Q: What is the target?

A: It is a GAF domain-containing protein from an unclassified Variovorax, possibly just one domain of it. The binder is a nanobody.

Q: Here are the sequences, each numbered sequentially.

Target: MKRGSEMPAFDHVEWSERIAAVTAEAYGVDGISAIERSIGGLLRIVREQIDLEVVFVGEFAFGRRIFRHVAARDDDAIIEVGQSHEIDKTICQRIVDGRMPNVMESVARVRMQYGLPPEYGVLGAHIGVPVRFADGGLYGVLCGFSLEARDHLGDRDVKRMEMAANAAARLIAQARGLDVDQAAEALN

Starting nanobody: QVQLQESGGGLVQAGGSLRLSCAASGSNFRLLAAGWYRQAPGKEREFVAGIDTLGRTVYADSVKGRFTISRDNAKNTVYLQMNSLKPEDTAVYYCAVQPNYYTSGVYSYGEDNFYWGQGTQVTVSS

Predicted starting complex, target first:
Amino acid sequence: MKRGSEMPAFDHVEWSERIAAVTAEAYGVDGISAIERSIGGLLRIVREQIDLEVVFVGEFAFGRRIFRHVAARDDDAIIEVGQSHEIDKTICQRIVDGRMPNVMESVARVRMQYGLPPEYGVLGAHIGVPVRFADGGLYGVLCGFSLEARDHLGDRDVKRMEMAANAAARLIAQARGLDVDQAAEALN
Amino acid sequence: QVQLQESGGGLVQAGGSLRLSCAASGSNFRLLAAGWYRQAPGKEREFVAGIDTLGRTVYADSVKGRFTISRDNAKNTVYLQMNSLKPEDTAVYYCAVQPNYYTSGVYSYGEDNFYWGQGTQVTVSS
Repeated sequence: MKRGSEMPAFDHVEWSERIAAVTAEAYGVDGISAIERSIGGLLRIVREQIDLEVVFVGEFAFGRRIFRHVAARDDDAIIEVGQSHEIDKTICQRIVDGRMPNVMESVARVRMQYGLPPEYGVLGAHIGVPVRFADGGLYGVLCGFSLEARDHLGDRDVKRMEMAANAAARLIAQARGLDVDQAAEALN
Repeated sequence: QVQLQESGGGLVQAGGSLRLSCAASGSNFRLLAAGWYRQAPGKEREFVAGIDTLGRTVYADSVKGRFTISRDNAKNTVYLQMNSLKPEDTAVYYCAVQPNYYTSGVYSYGEDNFYWGQGTQVTVSS
């Protein structure tokens, strides 16, 4: 929308429509490739909207945080799809546990305060939200980061990320179709 | 309720290959994520490889390019193909499944929700 001289207001309807547009390819389709492309498109608009270098979806599985989808500004990906780390050494766990805020201007500045490994000493801005299925089950995280500090992320960006995380969860659940529909029958 | 039976371990020369199998019973296997872990004497159990319900895989860095995890839902079985084995791969290998991956993923991020096999010994001689 137009960005003249006035402060932009967060428009939940406009953002929702943008999400719907980039995920439309997967609508009513069983093909995993179409769903994967839609998640890719979703991460691209999130990365553009929050203006960070990298946005990713991480899965919590096997005691690890696994990078499943990545959208990066440049080909110099700091992280790769399929790469994983122990969950208890990640920012992701700390956000989900409520130990860290959703938004940090500079991870490097607060690394020691939150007991993060030295590898996070090079990380600047970070924003993250949980990715949860409709039944409340935790899939993982939707996060964005840059190597440089950023001071313009706020509650509106968290809301945008949360809406995108809900869309990502629906697409992931769709990719798992039969399994999700049987989730209420857990431990049969 | 879930029971896991591992097989395929043994003694092998460095550079050799082994294929581990893990048959699951008492569960709807197609709804389970499955993985392999290993524990050498005096060390903590470590993640080796995992495969989700969509067939996507993840590997520990130490085994990438040498090990391949796969699953056969019709046979309720998960496999670990281990190639180019090294003495450092010597360990007891454990199969694990996570039966409530979606609906009970409430903050239990570690191995607490896993069902474990009894383990099979792999010994790689130099």

Where is the site?

A: Binder Ala33, Tyr37, Phe47, Val58 and Phe114 surround the target's loop residue Phe62. Binder Asp52 and Arg56 face the target's charged Glu59, Arg68 and Arg176, while binder Tyr109 lies against a patch including target Phe60 and Leu138. All structures and binding outcomes here come from prediction, and none is measured.

Q: Is the mutant with N100P and E111V predicted to bind worse than the starting design?

A: No, better, and it becomes the current lead. Neither original CDR3 residue holds a lasting contact. Val111 now brushes target Phe62 and Gly63, while Pro100 stays clear. Proline may stiffen the loop, and valine may suit the aromatic neighbor, but their contributions cannot be separated.

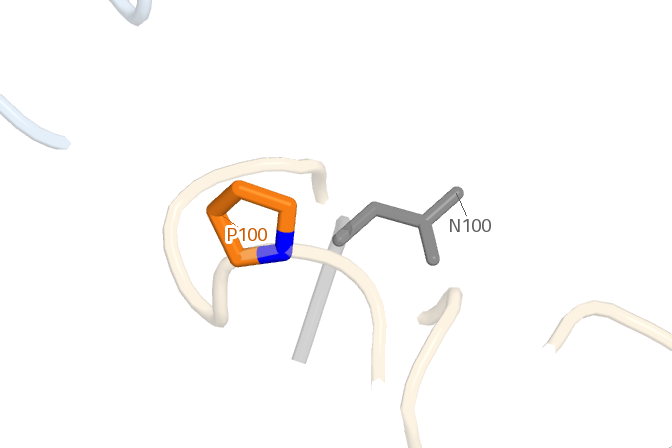
N100P has no target residue near enough to draw; close-ups show old side chains in gray, new ones in orange and target residues in blue. Here and below, any dashes link polar atoms that lie close in one sampled model; the discussion ignores those that don't recur across predictions.

Q: If built, would a mutant with L54Y, V58A, Y107M and F114I be expected to beat the current lead?

A: Probably not; it falls far short. Ala58 and Ile114 both lose their predecessors' contact with target Phe62, and binder Asp52 loses its salt bridge to target Arg68. Tyr54 reaches more target surface, and position 107 stays unengaged. Uncovering Phe62 plausibly outweighs the gains.

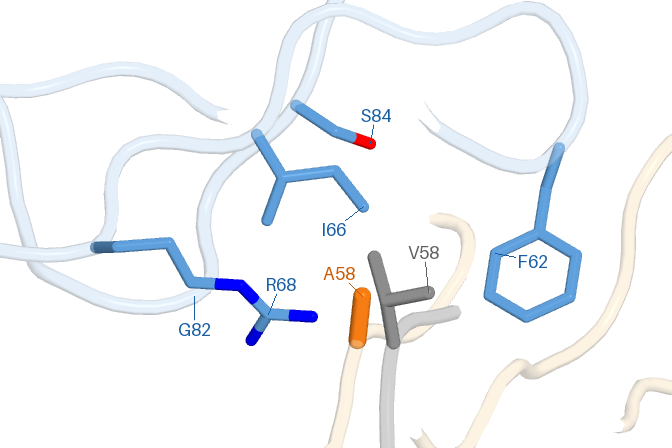
V58A is shown with target Phe62, Ile66 and Arg68.

Q: Should D52G, R56I, Y101T and F114G together count as a predicted downgrade?

A: Yes, a large one, with no reliable binding arrangement emerging. The substitutions remove side chains that form salt bridges with target Arg68 and Glu59 and rest against target Phe133, Leu178 and Phe62. Which loss matters most is unclear.

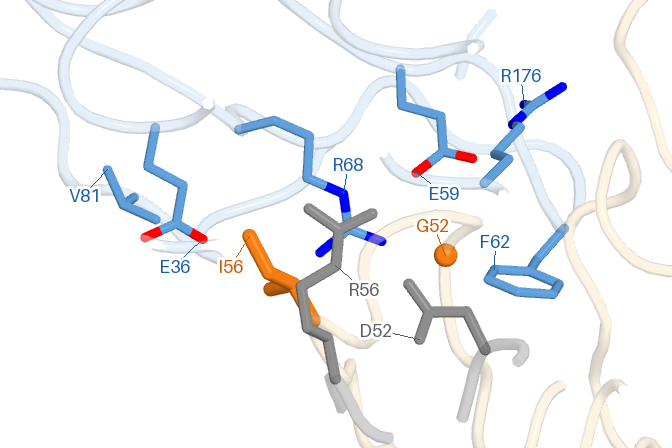
R56I and D52G are shown with target Glu59, Arg68 and Arg176.

Q: Is predicted binding worse with I51L, R56E, Y101L and S108K?

A: Yes, far worse. Glu56 gives up arginine's salt bridge to target Glu59 and sits near target Glu36, where like charges probably repel. Leu101 trades target Phe133 and Leu178 for Phe60. Contacts at binder positions 51 and 108 are unchanged.

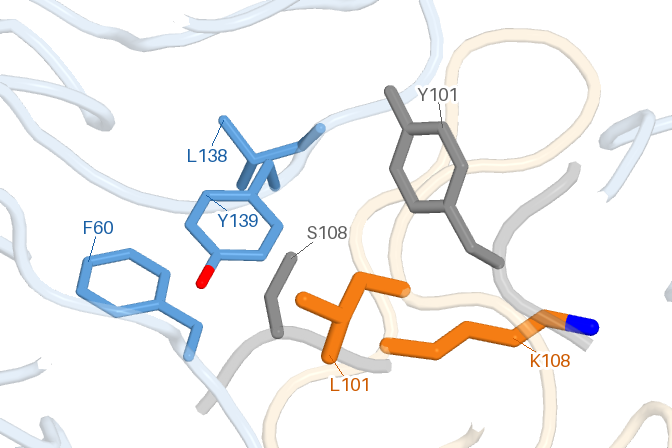
Y101L and S108K are shown near target Phe60, Leu138 and Tyr139, with the old binder superimposed on the new pose.

Q: Would A33Y, V58F, Y59Q and Y102V be expected to outdo the current lead?

A: Probably not; this mutant falls short. Tyr33 keeps alanine's contact with target Phe62 and adds hydrogen bonds to Glu59 and Arg176. Phe58 extends to target Arg68, while Gln59 and Val102 contribute little. However, the binder moves, separating its Arg56 from target Glu59 and its Tyr109 from target Phe60, which may cancel those gains.

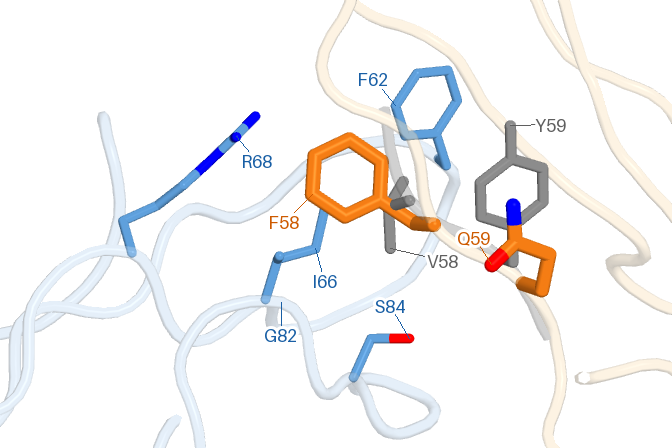
V58F and Y59Q are shown with target Phe62, Ile66 and Ser84.

Q: Are G50Q and Y101W a downgrade in the predictions?

A: Yes, a large one. Gln50 presses against target Phe62, which glycine only grazes, and Trp101 keeps target Phe133 while swapping Leu178 for Tyr139 and Arg176. The binder resettles and its Val58 leaves Phe62, suggesting that the added bulk disturbs the fit.

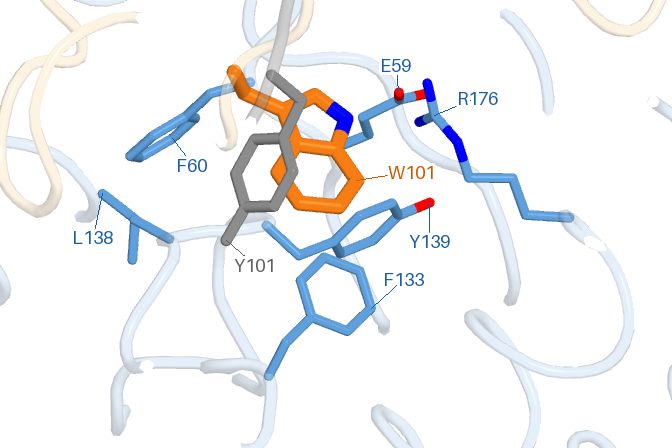
Y101W is shown with target Phe133, Tyr139 and Arg176, with the old binder superimposed on the new pose.

Q: Does the mutant with L54F and R56G bind worse in the model?

A: Yes, much worse. Phe54 meets target Arg176 just as leucine does, but Gly56 loses both the salt bridge to target Glu59 and the contact along Arg68. Losing arginine is the likelier cause, although glycine may also loosen CDR2.

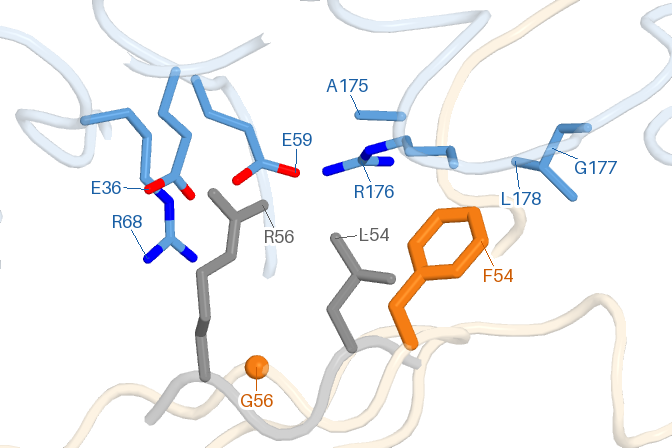
L54F and R56G are shown with target Glu59, Arg68 and Arg176.

Q: Would Y107F with S108G be expected to beat the current lead?

A: Probably not; they come out even, so the lead stays. Neither position engages the target consistently before or after. Binder Tyr109 gains a hydrogen bond to target Asp97 without a clear benefit.

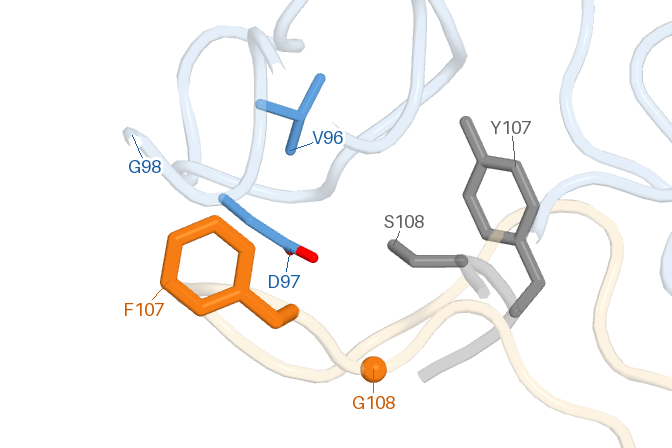
Y107F and S108G are shown near target Val96, Asp97 and Gly98, with the old binder superimposed on the new pose.

Q: Should R56Y with Y101Q be considered a predicted step down?

A: Yes, a downgrade. Tyr56 hydrogen-bonds to target Glu36 but abandons Glu59 and Arg68. Gln101 leaves target Phe133 and Leu178, only skimming Leu138. Binder Tyr109 also loses target Val96 and Leu138, so new polar contacts may not repay the lost hydrophobic ones.

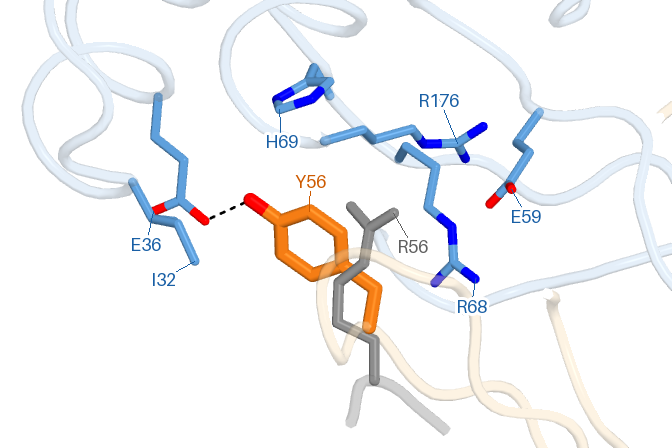
R56Y is shown with target Glu36, Glu59 and Arg68.

Q: Is predicted binding worse with T103S and F114Y?

A: No, better, and this mutant becomes the current lead. Tyr114 keeps a ring against target Phe62 and adds a hydrogen bond to its backbone, a plausible source of the gain. Ser103 newly grazes target Asp135. As the binder adjusts, its Val111 closes on Phe62 and its Arg56 loses the Glu59 salt bridge, which therefore seems dispensable.

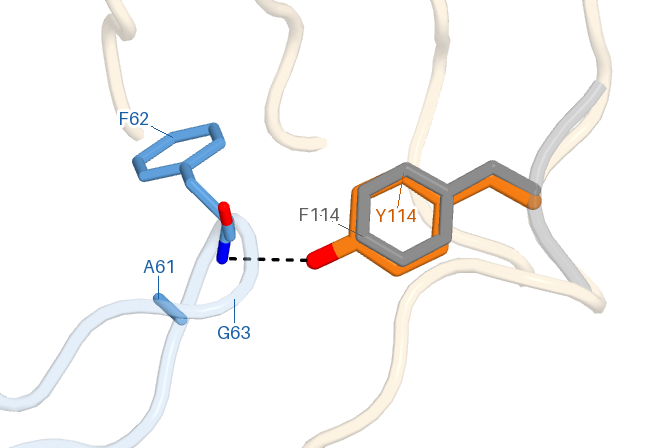
F114Y is shown with target Ala61, Phe62 and Gly63.

Q: If built, would D52S with S104Y be expected to surpass the current lead?

A: Probably not; it falls short. Ser52 escapes the like charge of target Glu59 but forfeits the salt bridge to Arg68. Tyr104 leans more firmly on target Gly137, while the binder shifts and its Tyr101 leaves target Phe133 and Asp135. Either substitution could be responsible.

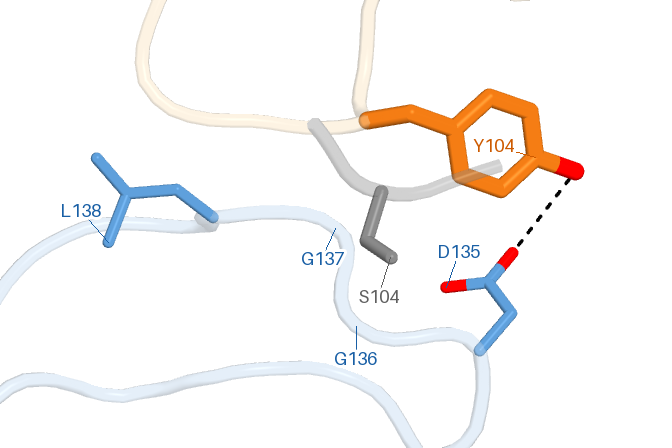
S104Y is shown with target Asp135, Gly136, Gly137 and Leu138.

Q: Do the predictions make L31R with A33Y a downgrade?

A: No, essentially a lateral move, and it is not kept. Position 31 stays unengaged. Tyr33 again adds hydrogen bonds to target Glu59 and Arg176. But the binder repositions, and its Tyr37 loses a hydrogen bond to the target's Phe62 backbone, so gains and losses may balance.

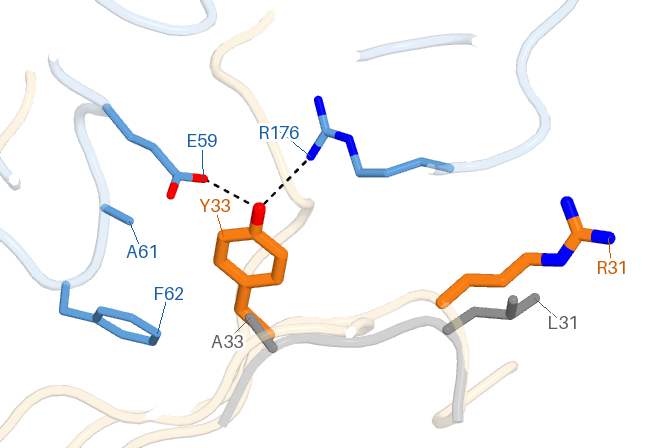
A33Y and L31R are shown with target Glu59, Ala61, Phe62 and Arg176.

Q: Is the mutant with N28D, A33Y, Q98F and Y101R predicted to bind worse?

A: No, better, and it becomes the current lead. Tyr33 hydrogen-bonds to target Glu59, and Phe98, unlike the unengaged glutamine, joins it against target Ala61 and Phe62. Position 28 stays clear, and Arg101 gives up tyrosine's contacts with target Phe133, Asp135 and Gly137 as the binder shifts. Fuller enclosure of Phe62 may explain the gain, though no substitution is isolated.

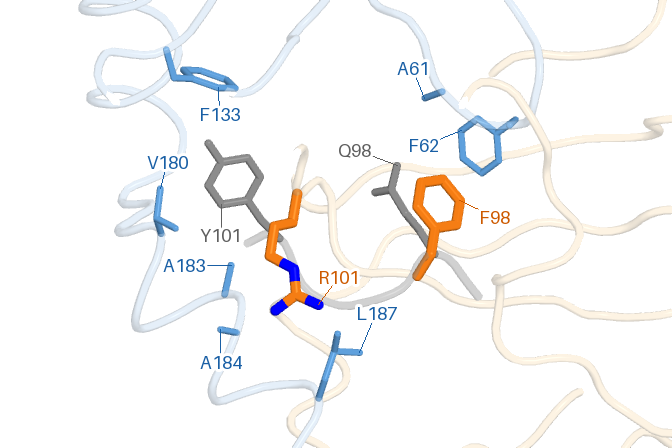
Y101R and Q98F are shown with target Ala61, Phe62 and Phe133.

Q: Would S27N, G35F, S104D and G105T be expected to beat the current lead?

A: Probably not; they fall far short. Phe35 presses on target Phe62 where glycine only brushes it, and binder Tyr114 loses its packing there, which suggests crowding. Asp104 loosens serine's contact with target Gly136, while Asn27 and Thr105 lose light contacts.

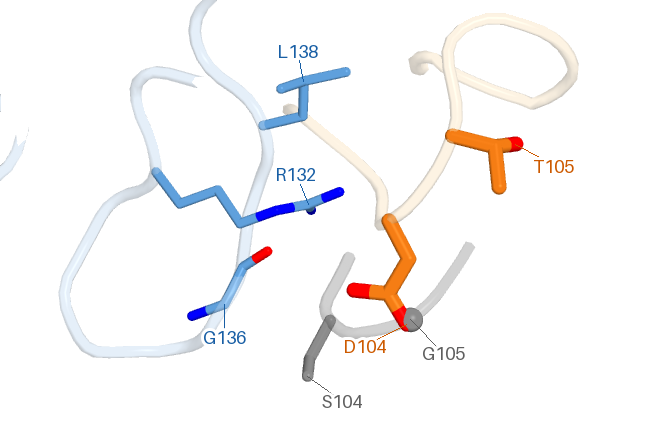
S104D and G105T are shown with target Arg132, Gly136 and Leu138, with the old binder superimposed on the new pose.

Q: Are S27A, L32R, R56L and Y102R a predicted downgrade?

A: Yes, a downgrade. Arg102 loses tyrosine's hydrogen bond to the target's Phe60 backbone and its seat against Gly137, Leu138 and Tyr139. Leu56 keeps only a faint contact with target Arg68. These losses probably matter more than Ala27 and Arg32, which sit clear of the target.

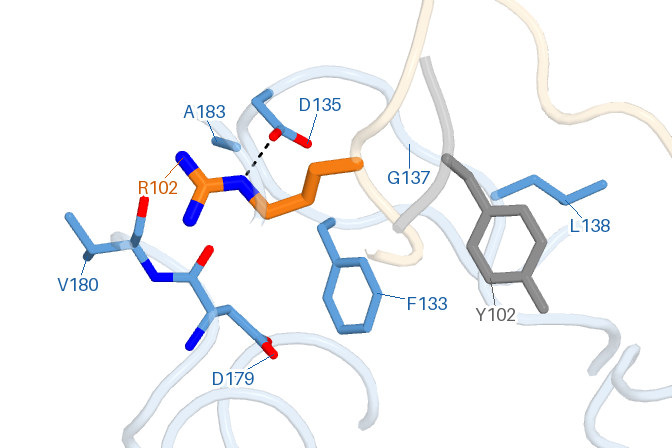
Y102R is shown with target Asp135, Gly137 and Leu138.

Q: Which design is best overall?

A: The one carrying N28D, A33Y, Q98F, N100P, Y101R, T103S, E111V and F114Y. It is predicted to bind far better than the start, with a confidently modelled interface.

Its sequence: QVQLQESGGGLVQAGGSLRLSCAASGSDFRLLYAGWYRQAPGKEREFVAGIDTLGRTVYADSVKGRFTISRDNAKNTVYLQMNSLKPEDTAVYYCAVFPPRYSSGVYSYGVDNYYWGQGTQVTVSS

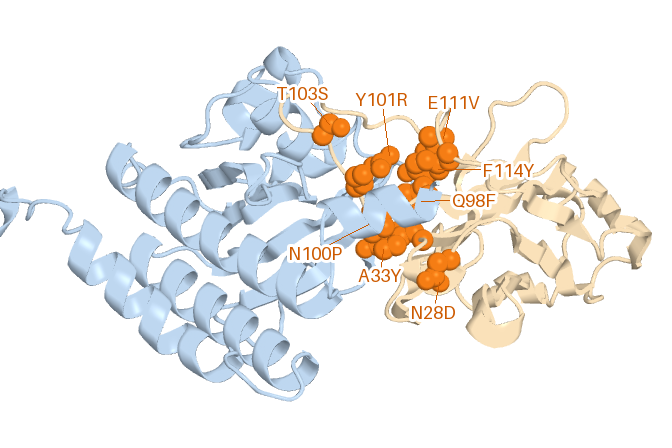
The final complex has the target in pale blue, the binder in pale orange and the substituted side chains as orange spheres.

Q: What does this target want from a binder?

A: The predictions favor enclosing target Phe62 with aromatic residues at binder positions 33, 37, 47, 98 and 114 and valines at 58 and 111. Tyrosine suits 37 and 114, where it can also hydrogen-bond to Phe62's backbone. Tyr33 reaches target Glu59, but appears in an improved mutant only alongside N28D, Q98F and Y101R.

They also favor binder Asp52 and Arg56 beside target Arg68, since every mutant replacing either fares worse. Binder Tyr102, Tyr107 and Tyr109 supply rings around target Leu138 and hydrogen bonds to the target's Phe60 backbone, Arg132 and Asp97, respectively.

The predictions discourage enlarging binder Gly35 or Gly50, replacing Val58, and removing the ring at 102 or 114. Because substitutions always come in groups, these preferences remain inferences.